# Reading a minibinder's interface with a TNase-like protein

The target is a TNase-like domain-containing protein from an unclassified Caudoviricetes virus, possibly just one domain of it.

Target sequence: MSISLYNYKINVIRVIDGDTIYAEIDLGFNIRIKDYIRFDGVDTPETRGSTATDLGQWAKMYTSLWLRGLEGQFDELKTLNLDEAWSKVPRSDTGPWLTNLYLDSKSYNDREKYGRILGYIYRNEALSLNTRLLQEGLKK

Starting minibinder, 63 residues: QMPAEDEFFSLIDEYESKKKKANGKERKRIERQLEDMKYYYKKFRAGQITDKEFGQKLKEAIQ

The site spans strands and loops. The target's strands present Arg14, Ile16 and Tyr36, while its loops supply Arg48, Lys113, Tyr114 and Arg116. Its Asp17, Asp19 and Glu46 form an acidic patch. The binder lays its first helix across this surface, with a smaller contribution from its second.

All structures and binding effects described here are computed, and none is measured. Each design is compared with its parent, the best design up to that point.

## Tyrosine in place of Glu16

Glu16, on the binder's first helix, forms a salt bridge with target Lys113 and both hydrogen-bonds to and rests against target Tyr114. With tyrosine here, predicted binding appears greatly diminished. No reliable bound arrangement emerges. Tyrosine is bulkier and uncharged, so losing the salt bridge is a plausible cause. The parent stays.

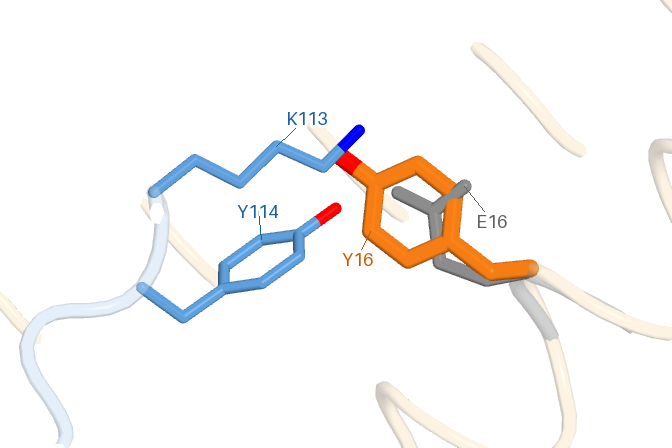
Tyrosine (orange) in place of Glu16 (gray), overlaid on the parent's pose, with target Lys113 and Tyr114 (blue). Dashes in these pictures mark polar contacts in a single prediction; the discussion ignores those that don't recur across predictions.

## Glutamine in place of Lys18

Lys18, further along the same helix, only grazes target Ser50 and Thr51. The computed verdict on glutamine here is that binding is steady. Gln18 hydrogen-bonds to target Ser50, binder Glu14 to that residue's backbone, and binder Ser17 to target Glu46 and Lys140. Such bonds may do little more than replace bonds to water. The substitution is not kept.

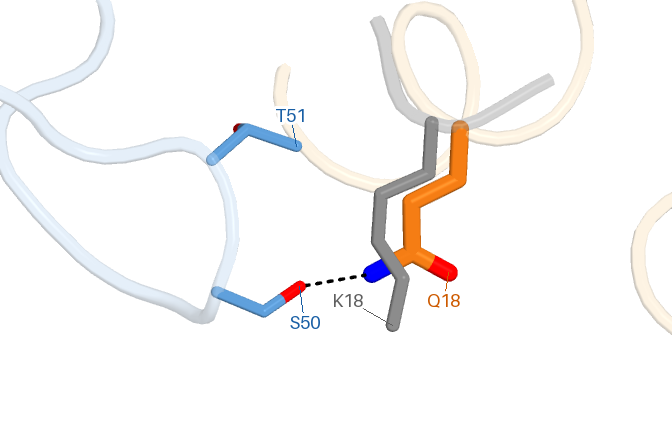
Glutamine in place of Lys18, with target Ser50 and Thr51.

## Isoleucine in place of Phe8, asparagine in place of Asp13

On the first helix, Phe8 brushes target Tyr114, while Asp13 pairs with target Arg116 close to the acidic patch. Taken together, isoleucine at 8 and asparagine at 13 are predicted to disfavor binding strongly. The binder cannot be placed with confidence. Losing the salt bridge may outweigh any relief from repulsion, but the loss of the aromatic ring could also matter. Neither is kept.

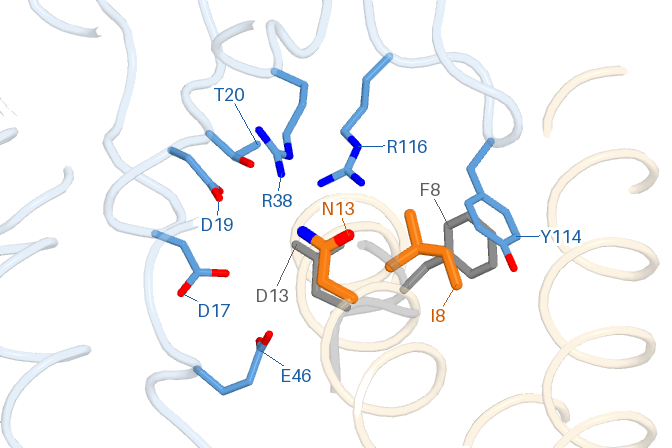
Isoleucine in place of Phe8 and asparagine in place of Asp13, overlaid on the parent's pose, with target residues including Asp17, Asp19, Glu46, Tyr114 and Arg116.

## Isoleucine in place of Glu16

This design puts isoleucine where binder Glu16 engages target Lys113 and Tyr114. The predicted consequence is that binding worsens sharply, and no dependable pose is found. A branched hydrocarbon offers neither charge nor hydrogen bonding, which suggests that nonpolar contact is not enough here. Glu16 stays.

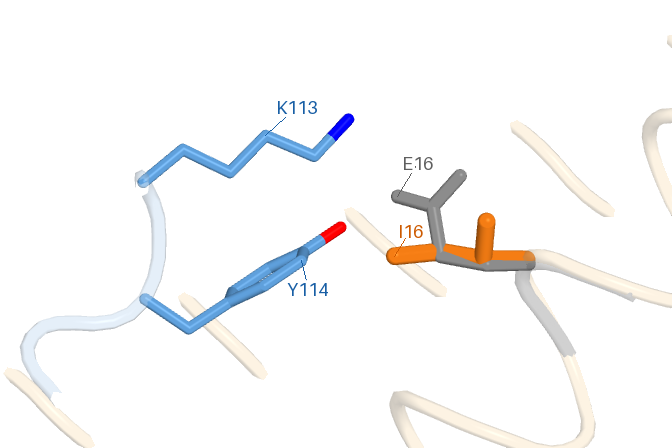
Isoleucine in place of Glu16, overlaid on the parent's pose, with target Lys113 and Tyr114.

## Glutamate in place of Ile12

Ile12, on the first helix, lies against target Tyr114. It would seem that glutamate here leaves predicted affinity far lower. The bound geometry is uncertain, but pressing a carboxylate against an aromatic ring would probably strip away its water with little in return. The parent is retained.

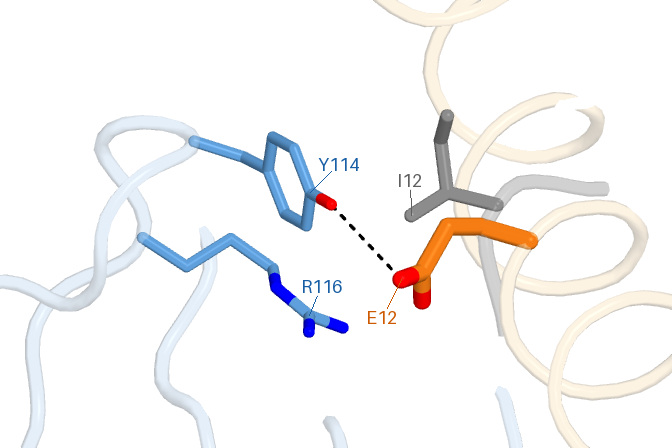
Glutamate in place of Ile12, with target Tyr114 and Arg116.

## Valine in place of Ile12, glutamine in place of Glu14

Binder Ile12 contacts target Tyr114, and binder Glu14 rests on Gly49 in a target loop. With valine at 12 and glutamine at 14, affinity is estimated to be far lower than the parent's. There is no trustworthy pose to inspect. One substitution trims a nonpolar side chain and the other removes a charge, and this design cannot separate their effects. The pair is set aside.

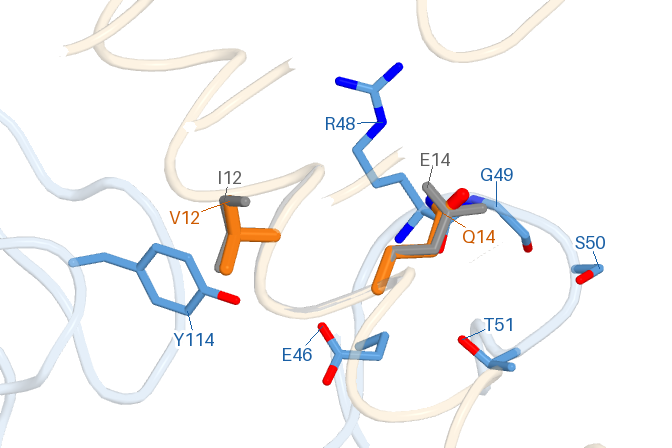
Valine in place of Ile12 and glutamine in place of Glu14, overlaid on the parent's pose, with target residues including Arg48, Gly49, Ser50 and Tyr114.

## Valine in place of Ile12, serine in place of Lys38

Ile12 on the first helix and Lys38 on the second both lean on target Tyr114. In the presence of valine at 12 and serine at 38, predicted binding appears greatly enhanced. This design becomes the parent.

Val12 keeps the contact with the ring, Ser38 hardly reaches it, and binder Glu14 gains a hydrogen bond to the backbone of target Ser50. Removing a long, positive side chain near the target's basic loop may help, though neither substitution is tested alone. Valine is evidently acceptable in this setting, which casts some suspicion on Gln14 in the previous design.

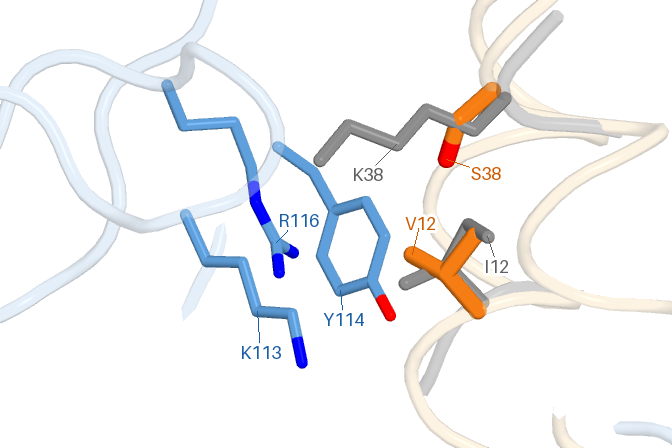
Valine in place of Ile12 and serine in place of Lys38, with target Lys113, Tyr114 and Arg116.

## Tryptophan in place of Asp6

Asp6, early in the first helix, forms a salt bridge with target Arg14 and nestles against target Ile16 and Tyr36. Its side chain and backbone both hydrogen-bond to that tyrosine. Taken on its own, tryptophan here is predicted to disfavor binding strongly.

Trp6 touches the same residues and still hydrogen-bonds to target Tyr36, but the salt bridge and backbone bond disappear. A larger surface apparently cannot replace them. Asp6 stays.

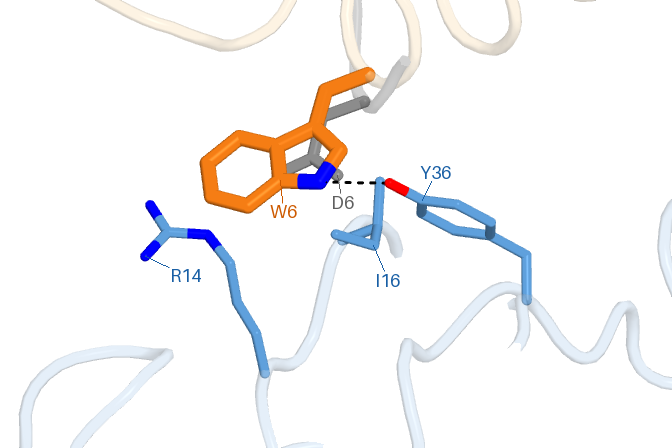
Tryptophan in place of Asp6, with target Arg14, Ile16 and Tyr36.

## Lysine in place of Glu16

Here it is lysine that replaces binder Glu16, the partner of target Lys113 and Tyr114, and modelled binding worsens greatly. Lys16 still lies against the tyrosine, but loses the salt bridge and hydrogen bond and brings positive charge near target Arg116. Binder Lys19 no longer sits near target Lys113, evidently too small a relief. Together with tyrosine and isoleucine, this result points to a need for the carboxylate, which is retained.

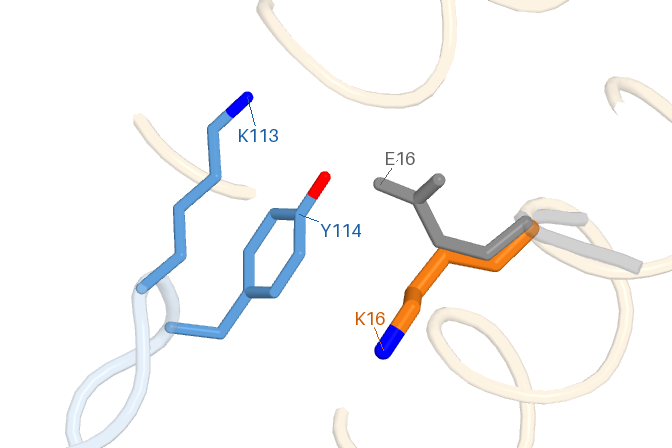
Lysine in place of Glu16, with target Lys113 and Tyr114.

## Tryptophan in place of Leu34

Leu34, on the second helix, makes only glancing contact with target Tyr114. Tryptophan here would seem to leave computed affinity much lower. No convincing complex is obtained, so contacts cannot explain the result. The large ring might crowd the interface or disturb the binder's own helices. Leu34 stays.

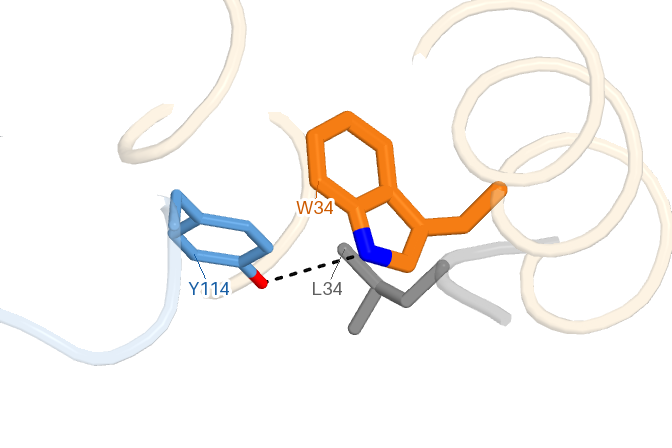
Tryptophan in place of Leu34, with target Tyr114.

## Valine in place of Glu7, lysine in place of Arg27

Glu7, on the first helix, forms a salt bridge with target Arg48, while Arg27, on the second, has no lasting target contact. With valine at 7 and lysine at 27, affinity is estimated to be close to the parent's. Neither new residue engages the target consistently, so this salt bridge seems dispensable. The parent is unchanged.

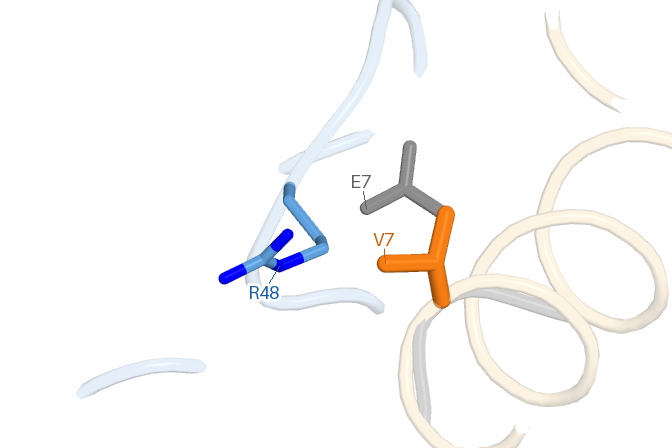
Valine in place of Glu7, with target Arg48.

## Leucine in place of Ser10

Ser10, on the first helix, scarcely reaches target Ile16 and Arg48. In the presence of leucine, predicted binding appears enhanced. Leu10 fits against target Ile16, Asp17 and Arg48, although binder Glu14 loses its hydrogen bond to target Ser50. The larger nonpolar side chain probably fills space that serine leaves open. Leu10 is carried forward.

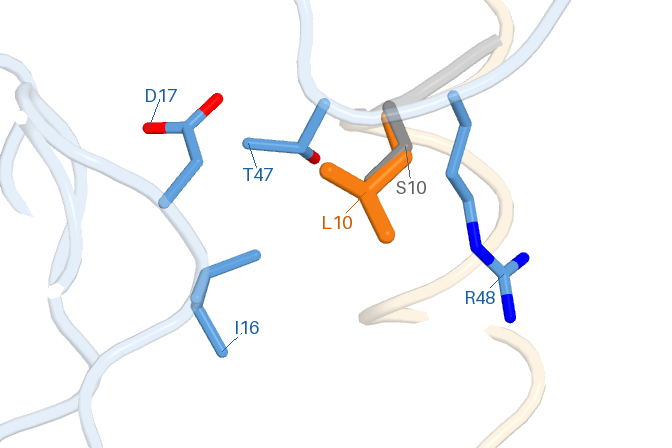
Leucine in place of Ser10, with target Ile16, Asp17, Thr47 and Arg48.

## Alanine in place of Asp6, glutamine in place of Glu7

Binder Asp6 engages target Arg14, Ile16 and Tyr36, and binder Glu7 pairs with target Arg48. The computed verdict on alanine at 6 with glutamine at 7 is that binding is worsened.

Ala6 keeps only its packing against target Ile16 and Tyr36, and Gln7 makes no stable contact. Since Glu7 seemed dispensable earlier, the lost polar contacts of Asp6 are the likelier cause, though this design does not isolate them. Neither substitution is kept.

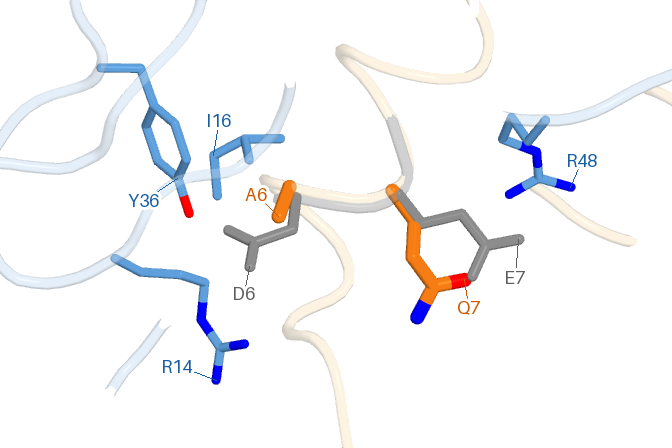
Alanine in place of Asp6 and glutamine in place of Glu7, with target Arg14, Ile16, Tyr36 and Arg48.

## Valine in place of Asp6

This design changes only binder Asp6, with its bonds to target Arg14 and Tyr36. Taken on its own, valine appears to disfavor predicted binding strongly. Val6 touches target Ile16 and Tyr36 without a salt bridge or hydrogen bonds, while binder Glu14 regains its bond to target Ser50. As with tryptophan and alanine, losing aspartate's polar network is the likely cost. The parent stays.

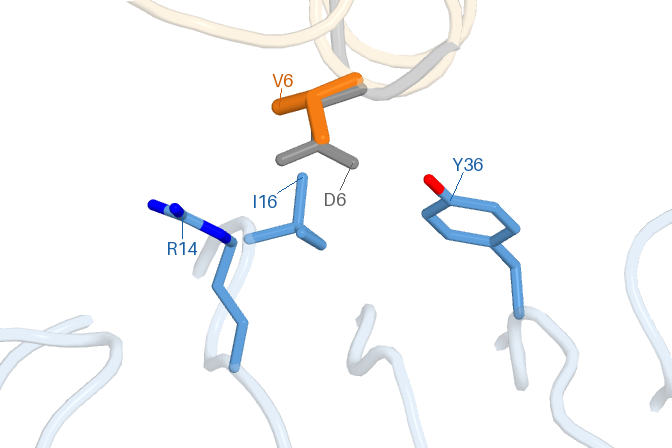
Valine in place of Asp6, with target Arg14, Ile16 and Tyr36.

## Aspartate in place of Phe9

Phe9, on the first helix, sits among target Tyr36, Tyr114 and Arg116. With aspartate here, the predicted consequence is that binding worsens greatly.

Asp9 forms salt bridges with target Arg111 and Arg116 but leaves the tyrosines. Binder Leu34 settles against target Tyr114, while binder Asp6 loses its packing and backbone bond with target Tyr36, and binder Glu7 its salt bridge. The ring probably seats the helix in a way that new charge pairs cannot. Phe9 stays.

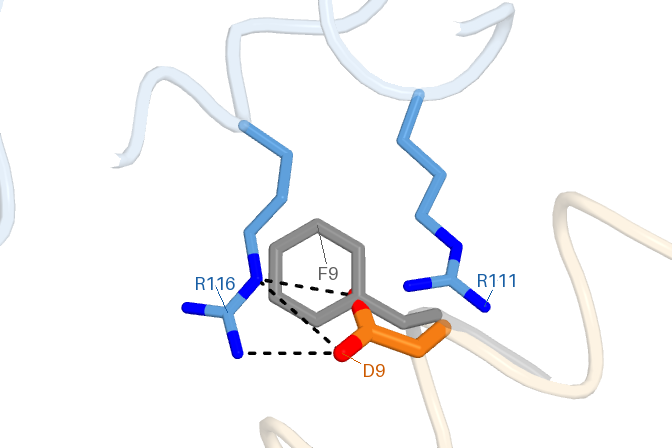
Aspartate in place of Phe9, with the parent overlaid on the new pose, beside target Arg111 and Arg116.

## Histidine in place of Tyr41

Tyr41, on the second helix, just skims target Tyr114. It would seem that histidine here leaves predicted affinity higher. His41 makes similarly light contact, so its own interactions do not explain the gain. Binder Arg45 now forms a salt bridge with target Asp35, while also nearing the like charge of target Arg111. The benefit may therefore be indirect. His41 is carried forward.

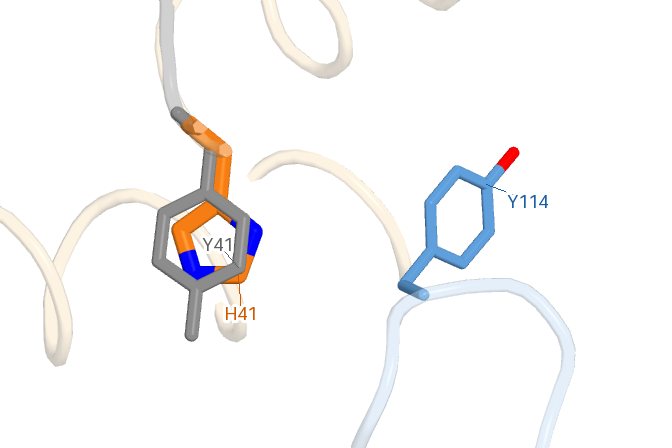
Histidine in place of Tyr41, with target Tyr114.

## Arginine in place of Glu5

Glu5, near the start of the first helix, rests against target Tyr36. The arginine variant's affinity is estimated to be lower than the parent's. Arg5 keeps that contact and adds a hydrogen bond from its backbone, but puts positive charge near target Arg14. An acidic residue probably suits this neighborhood better. Glu5 stays.

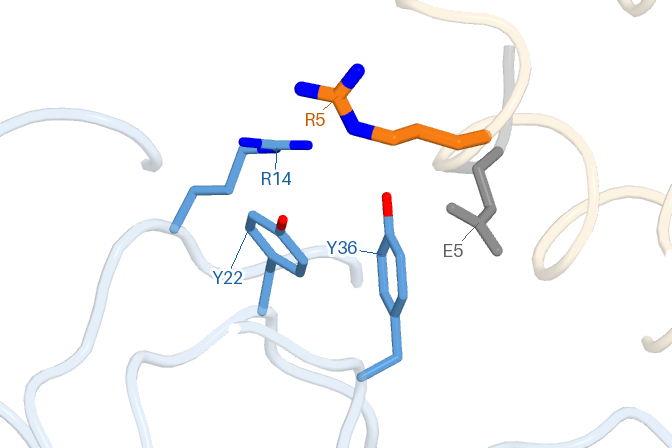
Arginine in place of Glu5, with target Arg14, Tyr22 and Tyr36.

## Tyrosine in place of Glu5

This design puts tyrosine where binder Glu5 meets target Tyr36. In its presence, predicted binding appears greatly diminished, although Tyr5 keeps the contact. Both replacements at this position remove a negative charge in the vicinity of target Arg14, which may matter, but the contacts do not explain why tyrosine costs more. The parent is retained.

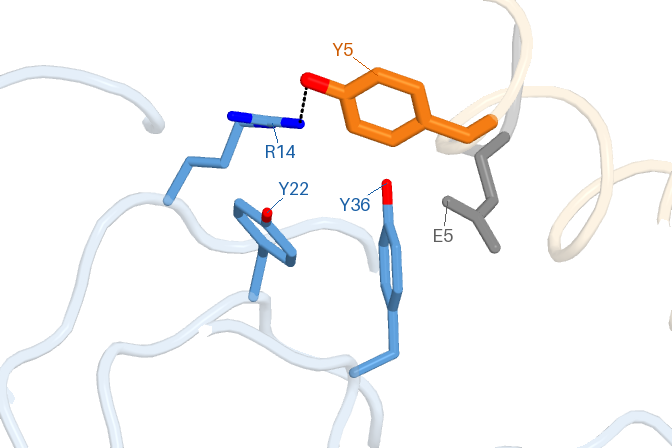
Tyrosine in place of Glu5, with target Arg14, Tyr22 and Tyr36.

## What this target wants from a binder

The best design overall carries Leu10, Val12, Ser38 and His41, and is predicted to bind far better than the start, with a confidently modelled interface.

Final sequence: QMPAEDEFFLLVDEYESKKKKANGKERKRIERQLEDMSYYHKKFRAGQITDKEFGQKLKEAIQ

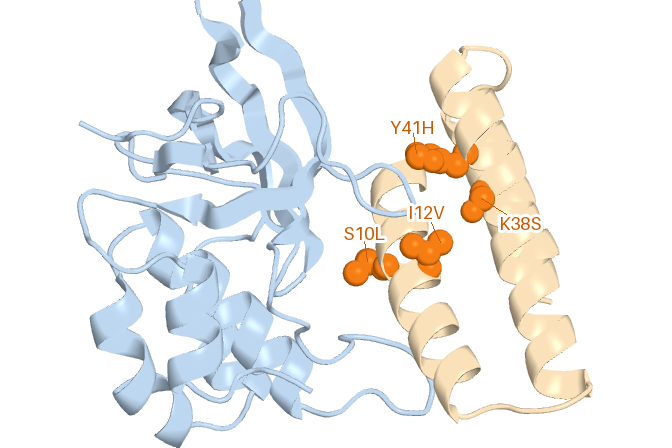
The final complex, with the target pale blue, the binder pale orange and the side chains that differ from the start as orange spheres.

The predictions favor an interface carried by the binder's first helix, with acidic anchors on either side of a nonpolar middle. Binder Asp6 pairs with target Arg14 and hydrogen-bonds to target Tyr36, and binder Glu16 does the same with target Lys113 and Tyr114. Between them, the favored side chains are an aromatic ring at 9, leucine at 10 against target Ile16, and a compact nonpolar residue at 12 against target Tyr114.

Glutamate is also preferred at binder position 5. Binder Phe8, Asp13 and Glu14 seem worth keeping, though each is changed only as part of a pair, while Glu7 appears more forgiving. On the second helix, the predictions favor histidine at 41 and, alongside Val12, serine at 38.

They argue against removing the acids at binder positions 5, 6 and 16, putting a carboxylate at 9 or 12, or enlarging 34 to tryptophan. Extra hydrogen bonds or salt bridges do not by themselves ensure better predicted binding, especially when they come at the expense of the packing around the target's tyrosines.